Side-chain substitutions in a nanobody against an anti-sigma factor antagonist

The target is an anti-sigma factor antagonist from the bacterium Amycolatopsis. The site addressed here spans helices, loops and a short stretch of strand, mixing hydrophobic side chains with charges of both signs.

Target sequence: MIEGPPARVNFALELTSTGAATVLKAIGEIDASVSGELRDRLAAAIEAGAPVLADLSEVTFCDSTGLTALIHAHRAAVAAGTRFVLVTKQRAVLRPISLLGLAEILEIHPDVEAARTALG

Starting nanobody (VHH) sequence: EVQLVESGGGLVQPGGSLRLSCAASGRTDRVIYSGWYRQAPGKGRELVAGISSRLGETGYADSVKGRFTISRDNAKNTLYLQMNSLRPEDTAVYYCAFLLRVDWDDLLFSKQYWGQGTLVTVSS

The two are predicted to dock like this:
Amino acid sequence: MIEGPPARVNFALELTSTGAATVLKAIGEIDASVSGELRDRLAAAIEAGAPVLADLSEVTFCDSTGLTALIHAHRAAVAAGTRFVLVTKQRAVLRPISLLGLAEILEIHPDVEAARTALG
Amino acid sequence: EVQLVESGGGLVQPGGSLRLSCAASGRTDRVIYSGWYRQAPGKGRELVAGISSRLGETGYADSVKGRFTISRDNAKNTLYLQMNSLRPEDTAVYYCAFLLRVDWDDLLFSKQYWGQGTLVTVSS
């Protein structure tokens, strides 16, 4: 059992697979201190070739560096010919995306089941 | 909602070419991404080529780069896939798909719409 707080106690990143897609789940707050790790992990998952689902359902804050990481992931997926999808109902994520016009770029689903249906 | 109808599939010899078309009707003003997918027997559906609506950026699966070209005619609401230097491995049912922005409870989400598919057979 891990004792004491982990590094970056307000952020965690978990990798899993649904068989059809790689799921990268982020938990907590996304800011400049963690956005580089998020970007790099998303890029690696995209390069592996399976569709990538970024599960942001437990993200409670996302600043401009986090949004930039998501945009980079989107562009990497387009260039690689793979899919990149976001899952969240969190207004802390959706409102900045909507205000910046990024809903016209990013693929966003309210839950994993909706994302799975869209992926085919 | 949008309705998608593919055409242009058929039987072709290796090295040949085909041009697939996807005619879209309905709420095409909300499309954010369009693409061609294919599904060979016994395999999952894979993205072959895509084009973003806002930026016009294109992307291709490694297996088709240099041989296939995706394009759009916005006036006709039609998506195309030019398929050159065809190989037996390209044999599949090809589907077009449009990703639309949709409103749900004052939030903006996405929904993918699929065509019924057109068969491409590349046979020696």

All complexes here are computer models, and every outcome is predicted from them rather than measured. Residues are numbered sequentially along each chain, not by an antibody scheme. Each variant is made from the current lead, the best design so far, and compared with it.

The first variant is Y33S+L55M+S110G. In the starting nanobody, Y33 in CDR1 and L55 in CDR2 only graze target V78 and R75, respectively. S110 in CDR3 rests against target E107 and hydrogen bonds with target H109 and the backbone of I108. Predicted binding is much weaker, and the variant cannot be placed reliably on the target. Glycine removes the serine hydroxyl and loosens the backbone, which could undo those hydrogen bonds, but the other substitutions may share the blame.

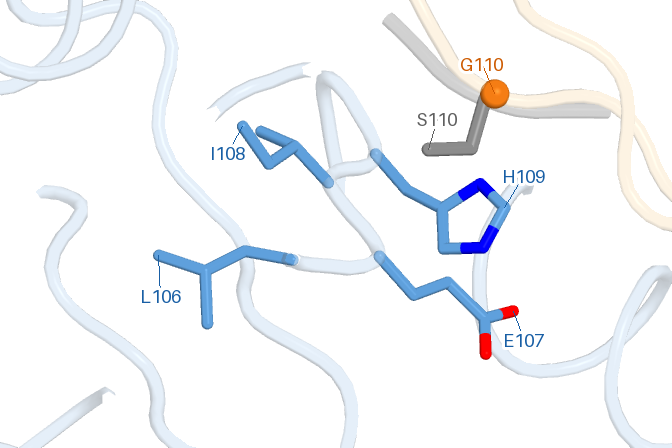
S110G is overlaid on the earlier pose near target E107, I108 and H109, with the old side chain gray, the new residue orange and the target's residues blue. Each close-up shows one of several predicted models, with close polar atoms joined by dashes; the text follows the consensus of the predictions, so the two can differ.

R54M changes a CDR2 arginine that hydrogen bonds to the backbone of target G101 and leans on target I105. The variant comes out far behind in the prediction. Methionine touches target E104 and I105 but loses the hydrogen bond, and a salt bridge between binder D106 and target R91 also disappears. Nonpolar contact alone seems a poor replacement for arginine's charged, hydrogen-donating tip.

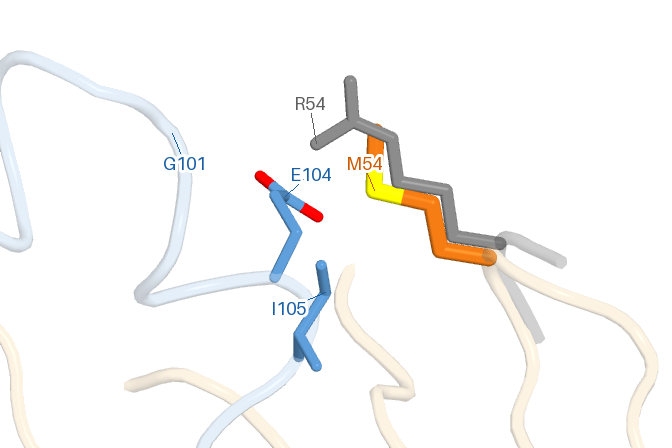
R54M is shown with target G101, E104 and I105.

D105N+L107Y+F109L alters CDR3. Binder D105 skims target R91, binder L107 lies against R91 and L94, and binder F109 nestles among target L94, I108, H109 and P110. The combination is computed to be unfavorable. The asparagine has no lasting contact, the tyrosine keeps only L94, and the new leucine keeps only P110. Losing the aromatic ring at 109 plausibly leaves that patch underfilled, although its effect is not isolated.

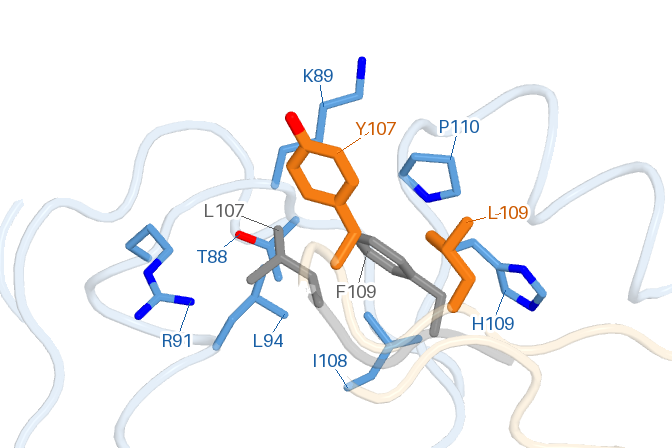
F109L and L107Y appear among target R91, L94, I108, H109 and P110.

L107E, on its own, puts an acid in place of the binder leucine that contacts target R91 and L94. This is expected to reduce affinity sharply, and no dependable bound arrangement emerges. In this version of the loop, a possible attraction to R91 apparently cannot make up for the leucine's hydrophobic contact.

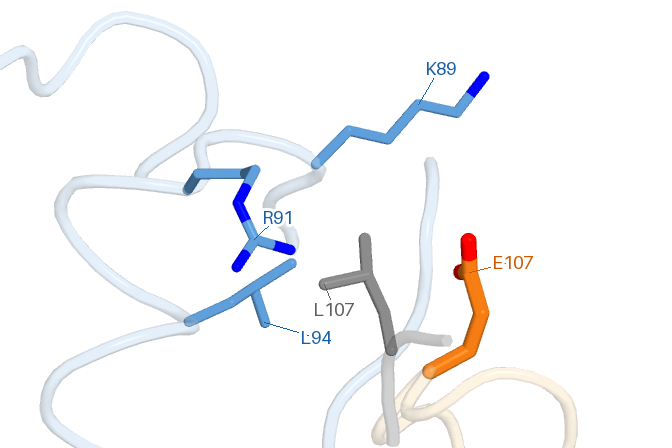
L107E is shown beside target K89, R91 and L94.

D105I replaces the CDR3 aspartate at the fringe of target R91 with a branched hydrophobic residue. Predicted binding is weaker. The isoleucine still only brushes R91. Elsewhere, binder I32 gains contact with target I105, and binder Q112 trades contact with target A118 for a hydrogen bond to target R83. These shifts do not explain the decline, and the starting design remains the current lead.

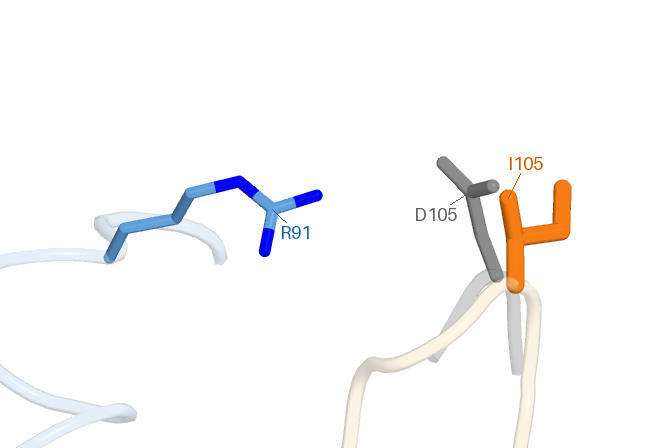
D105I is drawn next to target R91.

L108P introduces proline into CDR3, where the leucine touches target A103. The variant comes out ahead in the prediction and becomes the current lead. Proline keeps A103 and also reaches target L94 and S98, while binder Y37 settles against target R83, although the salt bridge from binder D106 to target R91 is lost. The compact ring probably fits this surface more closely, and its restricted backbone may help hold the loop in shape.

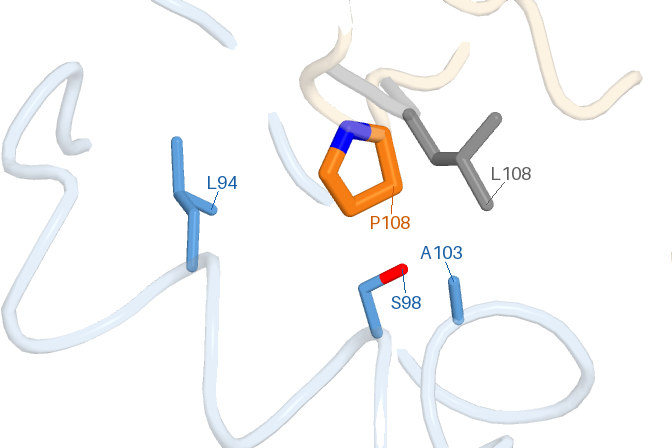
L108P is shown with target L94, S98 and A103.

With P108 in place, S110R exchanges the binder serine that touches target E107 and hydrogen bonds to target I108 and H109 for a long, positive side chain. The substitution is computed to be strongly unfavorable, leaving no trustworthy model of the complex. Although the neighboring acid might attract arginine, the two backbones meet here and likely leave too little room for it.

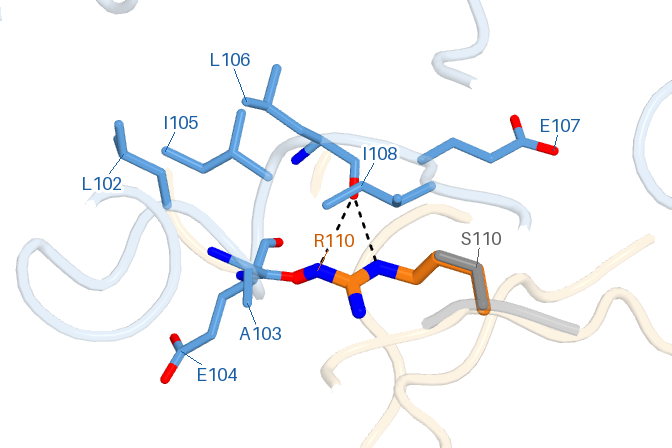
S110R appears alongside the target segment from L102 to I108.

D106G+L107E+F109Y revisits CDR3. In the current lead, D106 has no persistent partner, L107 contacts target R91 and L94, and F109 sits against target L94, I108, H109 and P110. Predicted binding is stronger, and all three substitutions are carried forward. Binder E107 forms a salt bridge with R91 while still touching L94. Binder Y109 preserves the ring's contacts and adds a hydrogen bond to the backbone of target T88. G106 finds no steady partner, and packing is lost between binder Y37 and target R83 and between binder P108 and target S98.

The same L107E fares badly alone in the starting design, so its context matters. Proline at 108 or tyrosine at 109 may position the glutamate, or removing the adjacent acid at 106 may relieve repulsion. No single substitution can be given the credit.

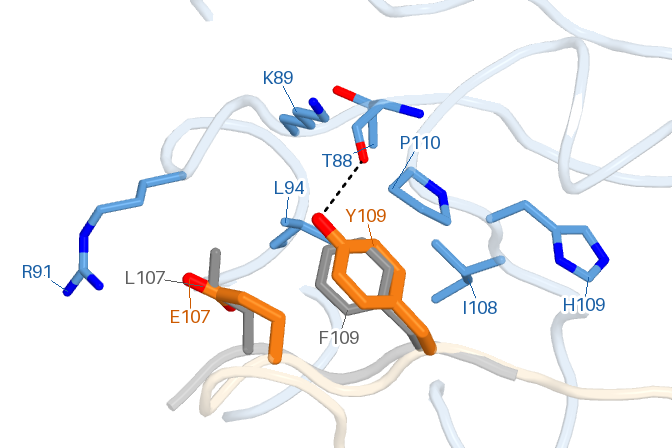
F109Y and L107E are shown with target T88, R91, L94, I108, H109 and P110.

E57D shortens the CDR2 acid that forms a salt bridge with target R75. The change is expected to enhance affinity, and this variant takes over as the current lead. Aspartate retains the bridge, while binder S52 gains a hydrogen bond to target H74 and binder L55 meets target I105. Making the same charge pair with a shorter side chain may draw CDR2 closer to the target.

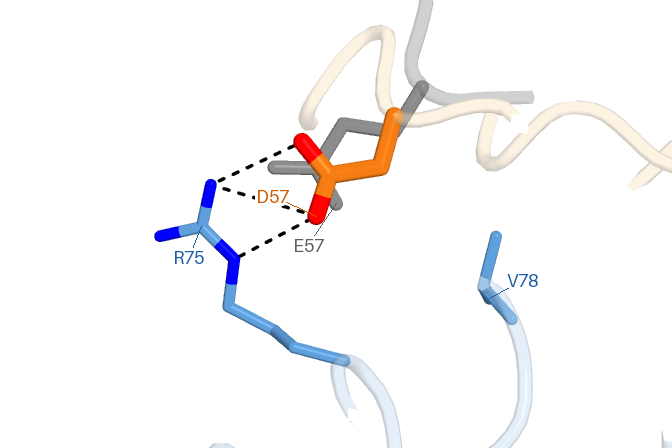
E57D is drawn with target R75 and V78.

W104V removes a large CDR3 ring that, in the current lead, makes only glancing contact with target P110. Predicted binding is essentially unchanged, and the tryptophan is kept. Valine makes no consistent contact, suggesting that this position contributes little to the interface.

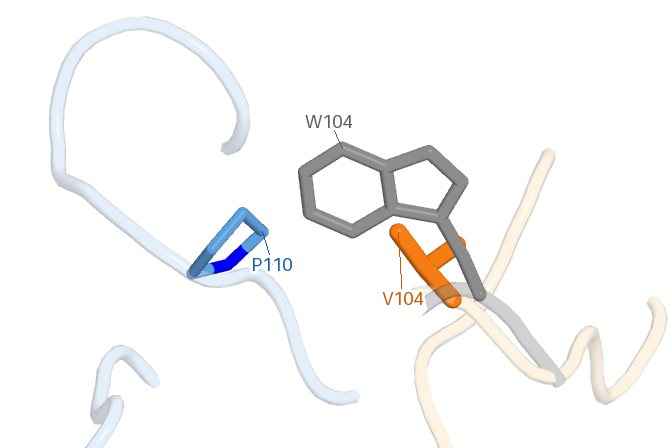
W104V is shown near target P110.

L99K places a positive charge at the CDR3 position where leucine lies against target E107. The variant falls behind in the prediction. Lysine keeps that contact and forms a salt bridge with the glutamate, but it also approaches the positive target R83. Binder Y37 regains packing against R83, while binder I32 loses target I105. Repulsion, along with the cost of stripping water from lysine, probably outweighs the new charge pair.

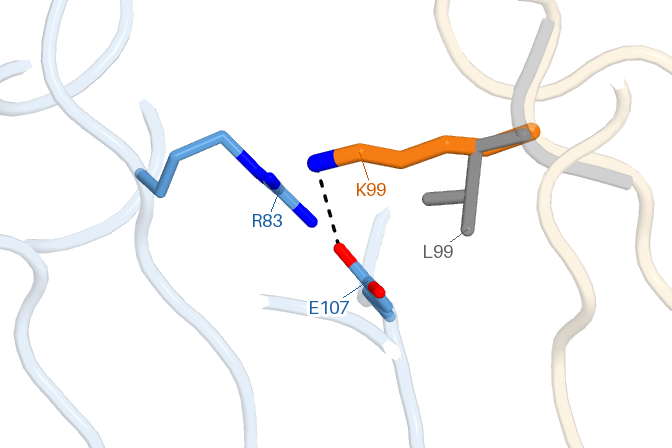
L99K appears with target R83 and E107.

I32V+R54D+E107H changes all three CDRs. Binder I32 touches target E104 and I105, binder R54 now forms a salt bridge with E104 and rests on I105, and binder E107 pairs with target R91 while contacting L94. Predicted binding is far weaker. Valine preserves both contacts, and aspartate stays on I105 but switches its salt bridge to target R75. Histidine keeps only L94, and binder L55 loses target R75 and I105. Giving up the established charge pairs is a likely cause, though the individual effects cannot be separated.

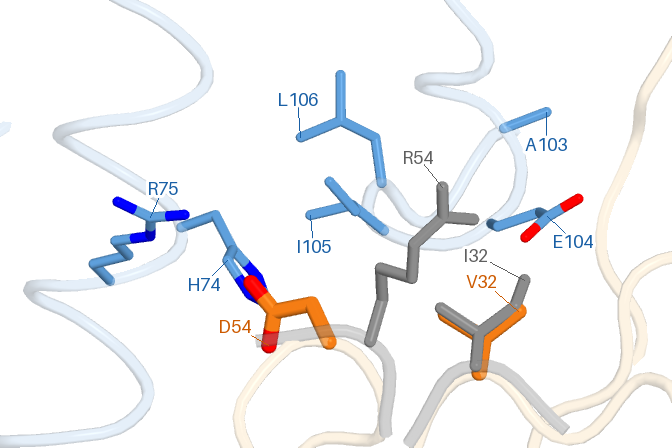
I32V and R54D are shown with target H74, R75, E104 and I105.

G59I adds a bulky side chain in CDR2, where glycine sits just within reach of target V78, A79 and G81. A large reduction in affinity is expected. Isoleucine does contact V78 and G81, but binder Y33 loses its hold on V78, and binder framework residue L47 loses target T82 and R83. The added bulk seems to act as a wedge, displacing its neighbors from the target.

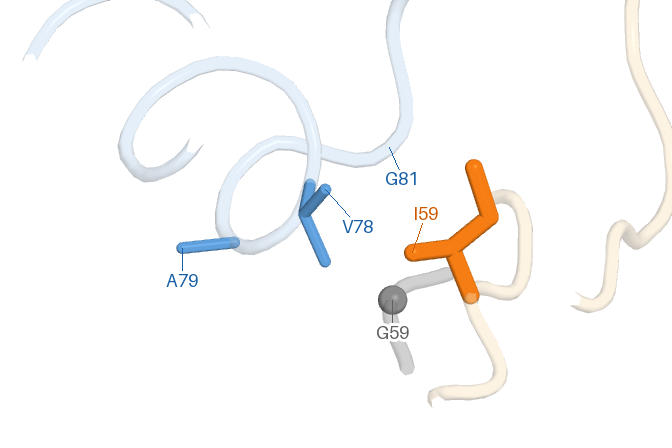
G59I is drawn beside target V78, A79 and G81.

S110T adds a methyl group to the binder serine that lies along target E107, I108 and H109. The prediction puts this variant about level with the current lead, so serine stays. Threonine preserves the contact with target E107 and the hydrogen bonds to I108, but not the bond to H109. Binder Q112 gains a hydrogen bond to target R83, and binder I32 loses target I105. A small side chain with a hydroxyl appears sufficient to maintain the backbone pairing.

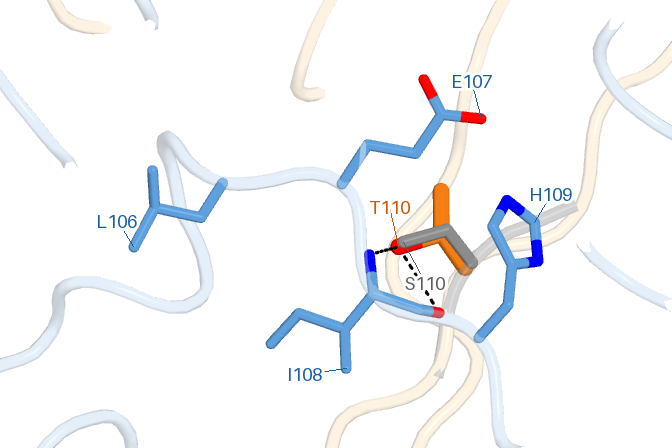
S110T is shown with target L106, E107, I108 and H109.

S110R is now tried in the current lead, whose serine still touches target E107 and hydrogen bonds with I108 and H109. It again comes out far behind in the prediction, with no credible placement on the target. The repeat in a different background supports the idea of a local limit on size.

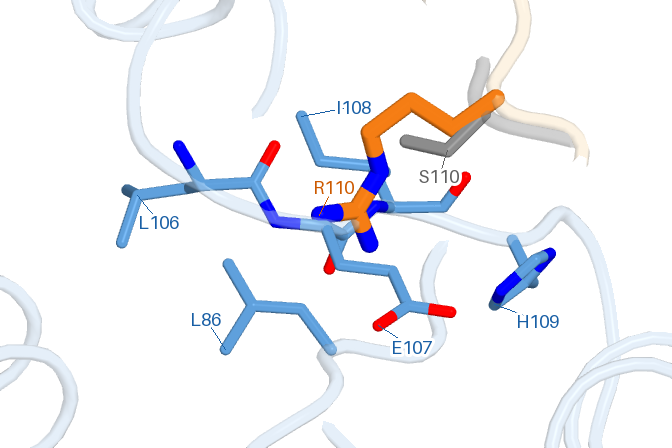
S110R is overlaid on the earlier pose near target L86, E107, I108 and H109.

The best design overall is E57D+D106G+L107E+L108P+F109Y. Its predicted binding is much stronger than that of the starting nanobody, and its interface is modeled with confidence.

Final sequence: EVQLVESGGGLVQPGGSLRLSCAASGRTDRVIYSGWYRQAPGKGRELVAGISSRLGDTGYADSVKGRFTISRDNAKNTLYLQMNSLRPEDTAVYYCAFLLRVDWDGEPYSKQYWGQGTLVTVSS

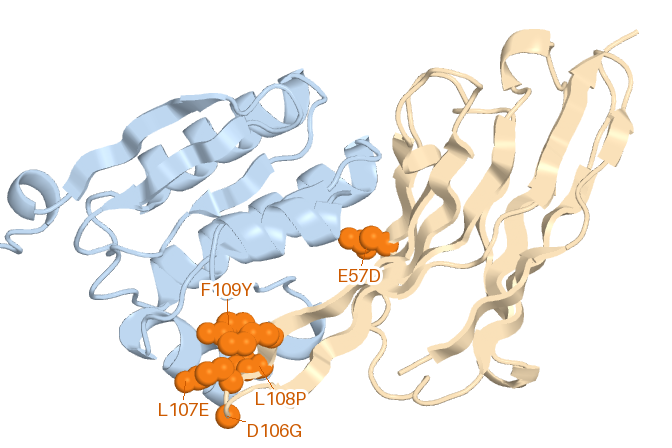
The whole final complex shows the target in pale blue and the binder in pale orange, with side chains that differ from the start as orange spheres.

Against this target, the predictions favor a CDR3 that pairs with the backbone of target I108 through serine or threonine at binder position 110. Beside it, they favor proline at 108 against target L94 and A103, and an aromatic ring at 109, where tyrosine can also bond to target T88. Glutamate at binder 107 suits target R91, but is favored only in the company of G106, P108 and Y109. In CDR2, they favor arginine at 54 near target E104 and the short acid aspartate at 57 opposite target R75. Binder I32, Y37 and L47 add supporting contacts, while position 104 appears tolerant.

The predictions argue against arginine at binder 110, bulk at 59, lysine in place of leucine at 99, methionine at 54 and isoleucine at 105. Glycine at 110, leucine at 109 and aspartate at 54 are also suspect, though each appears only in a combination. In these models, a new contact is most useful when it leaves the neighboring packing and backbone hydrogen bonds largely intact.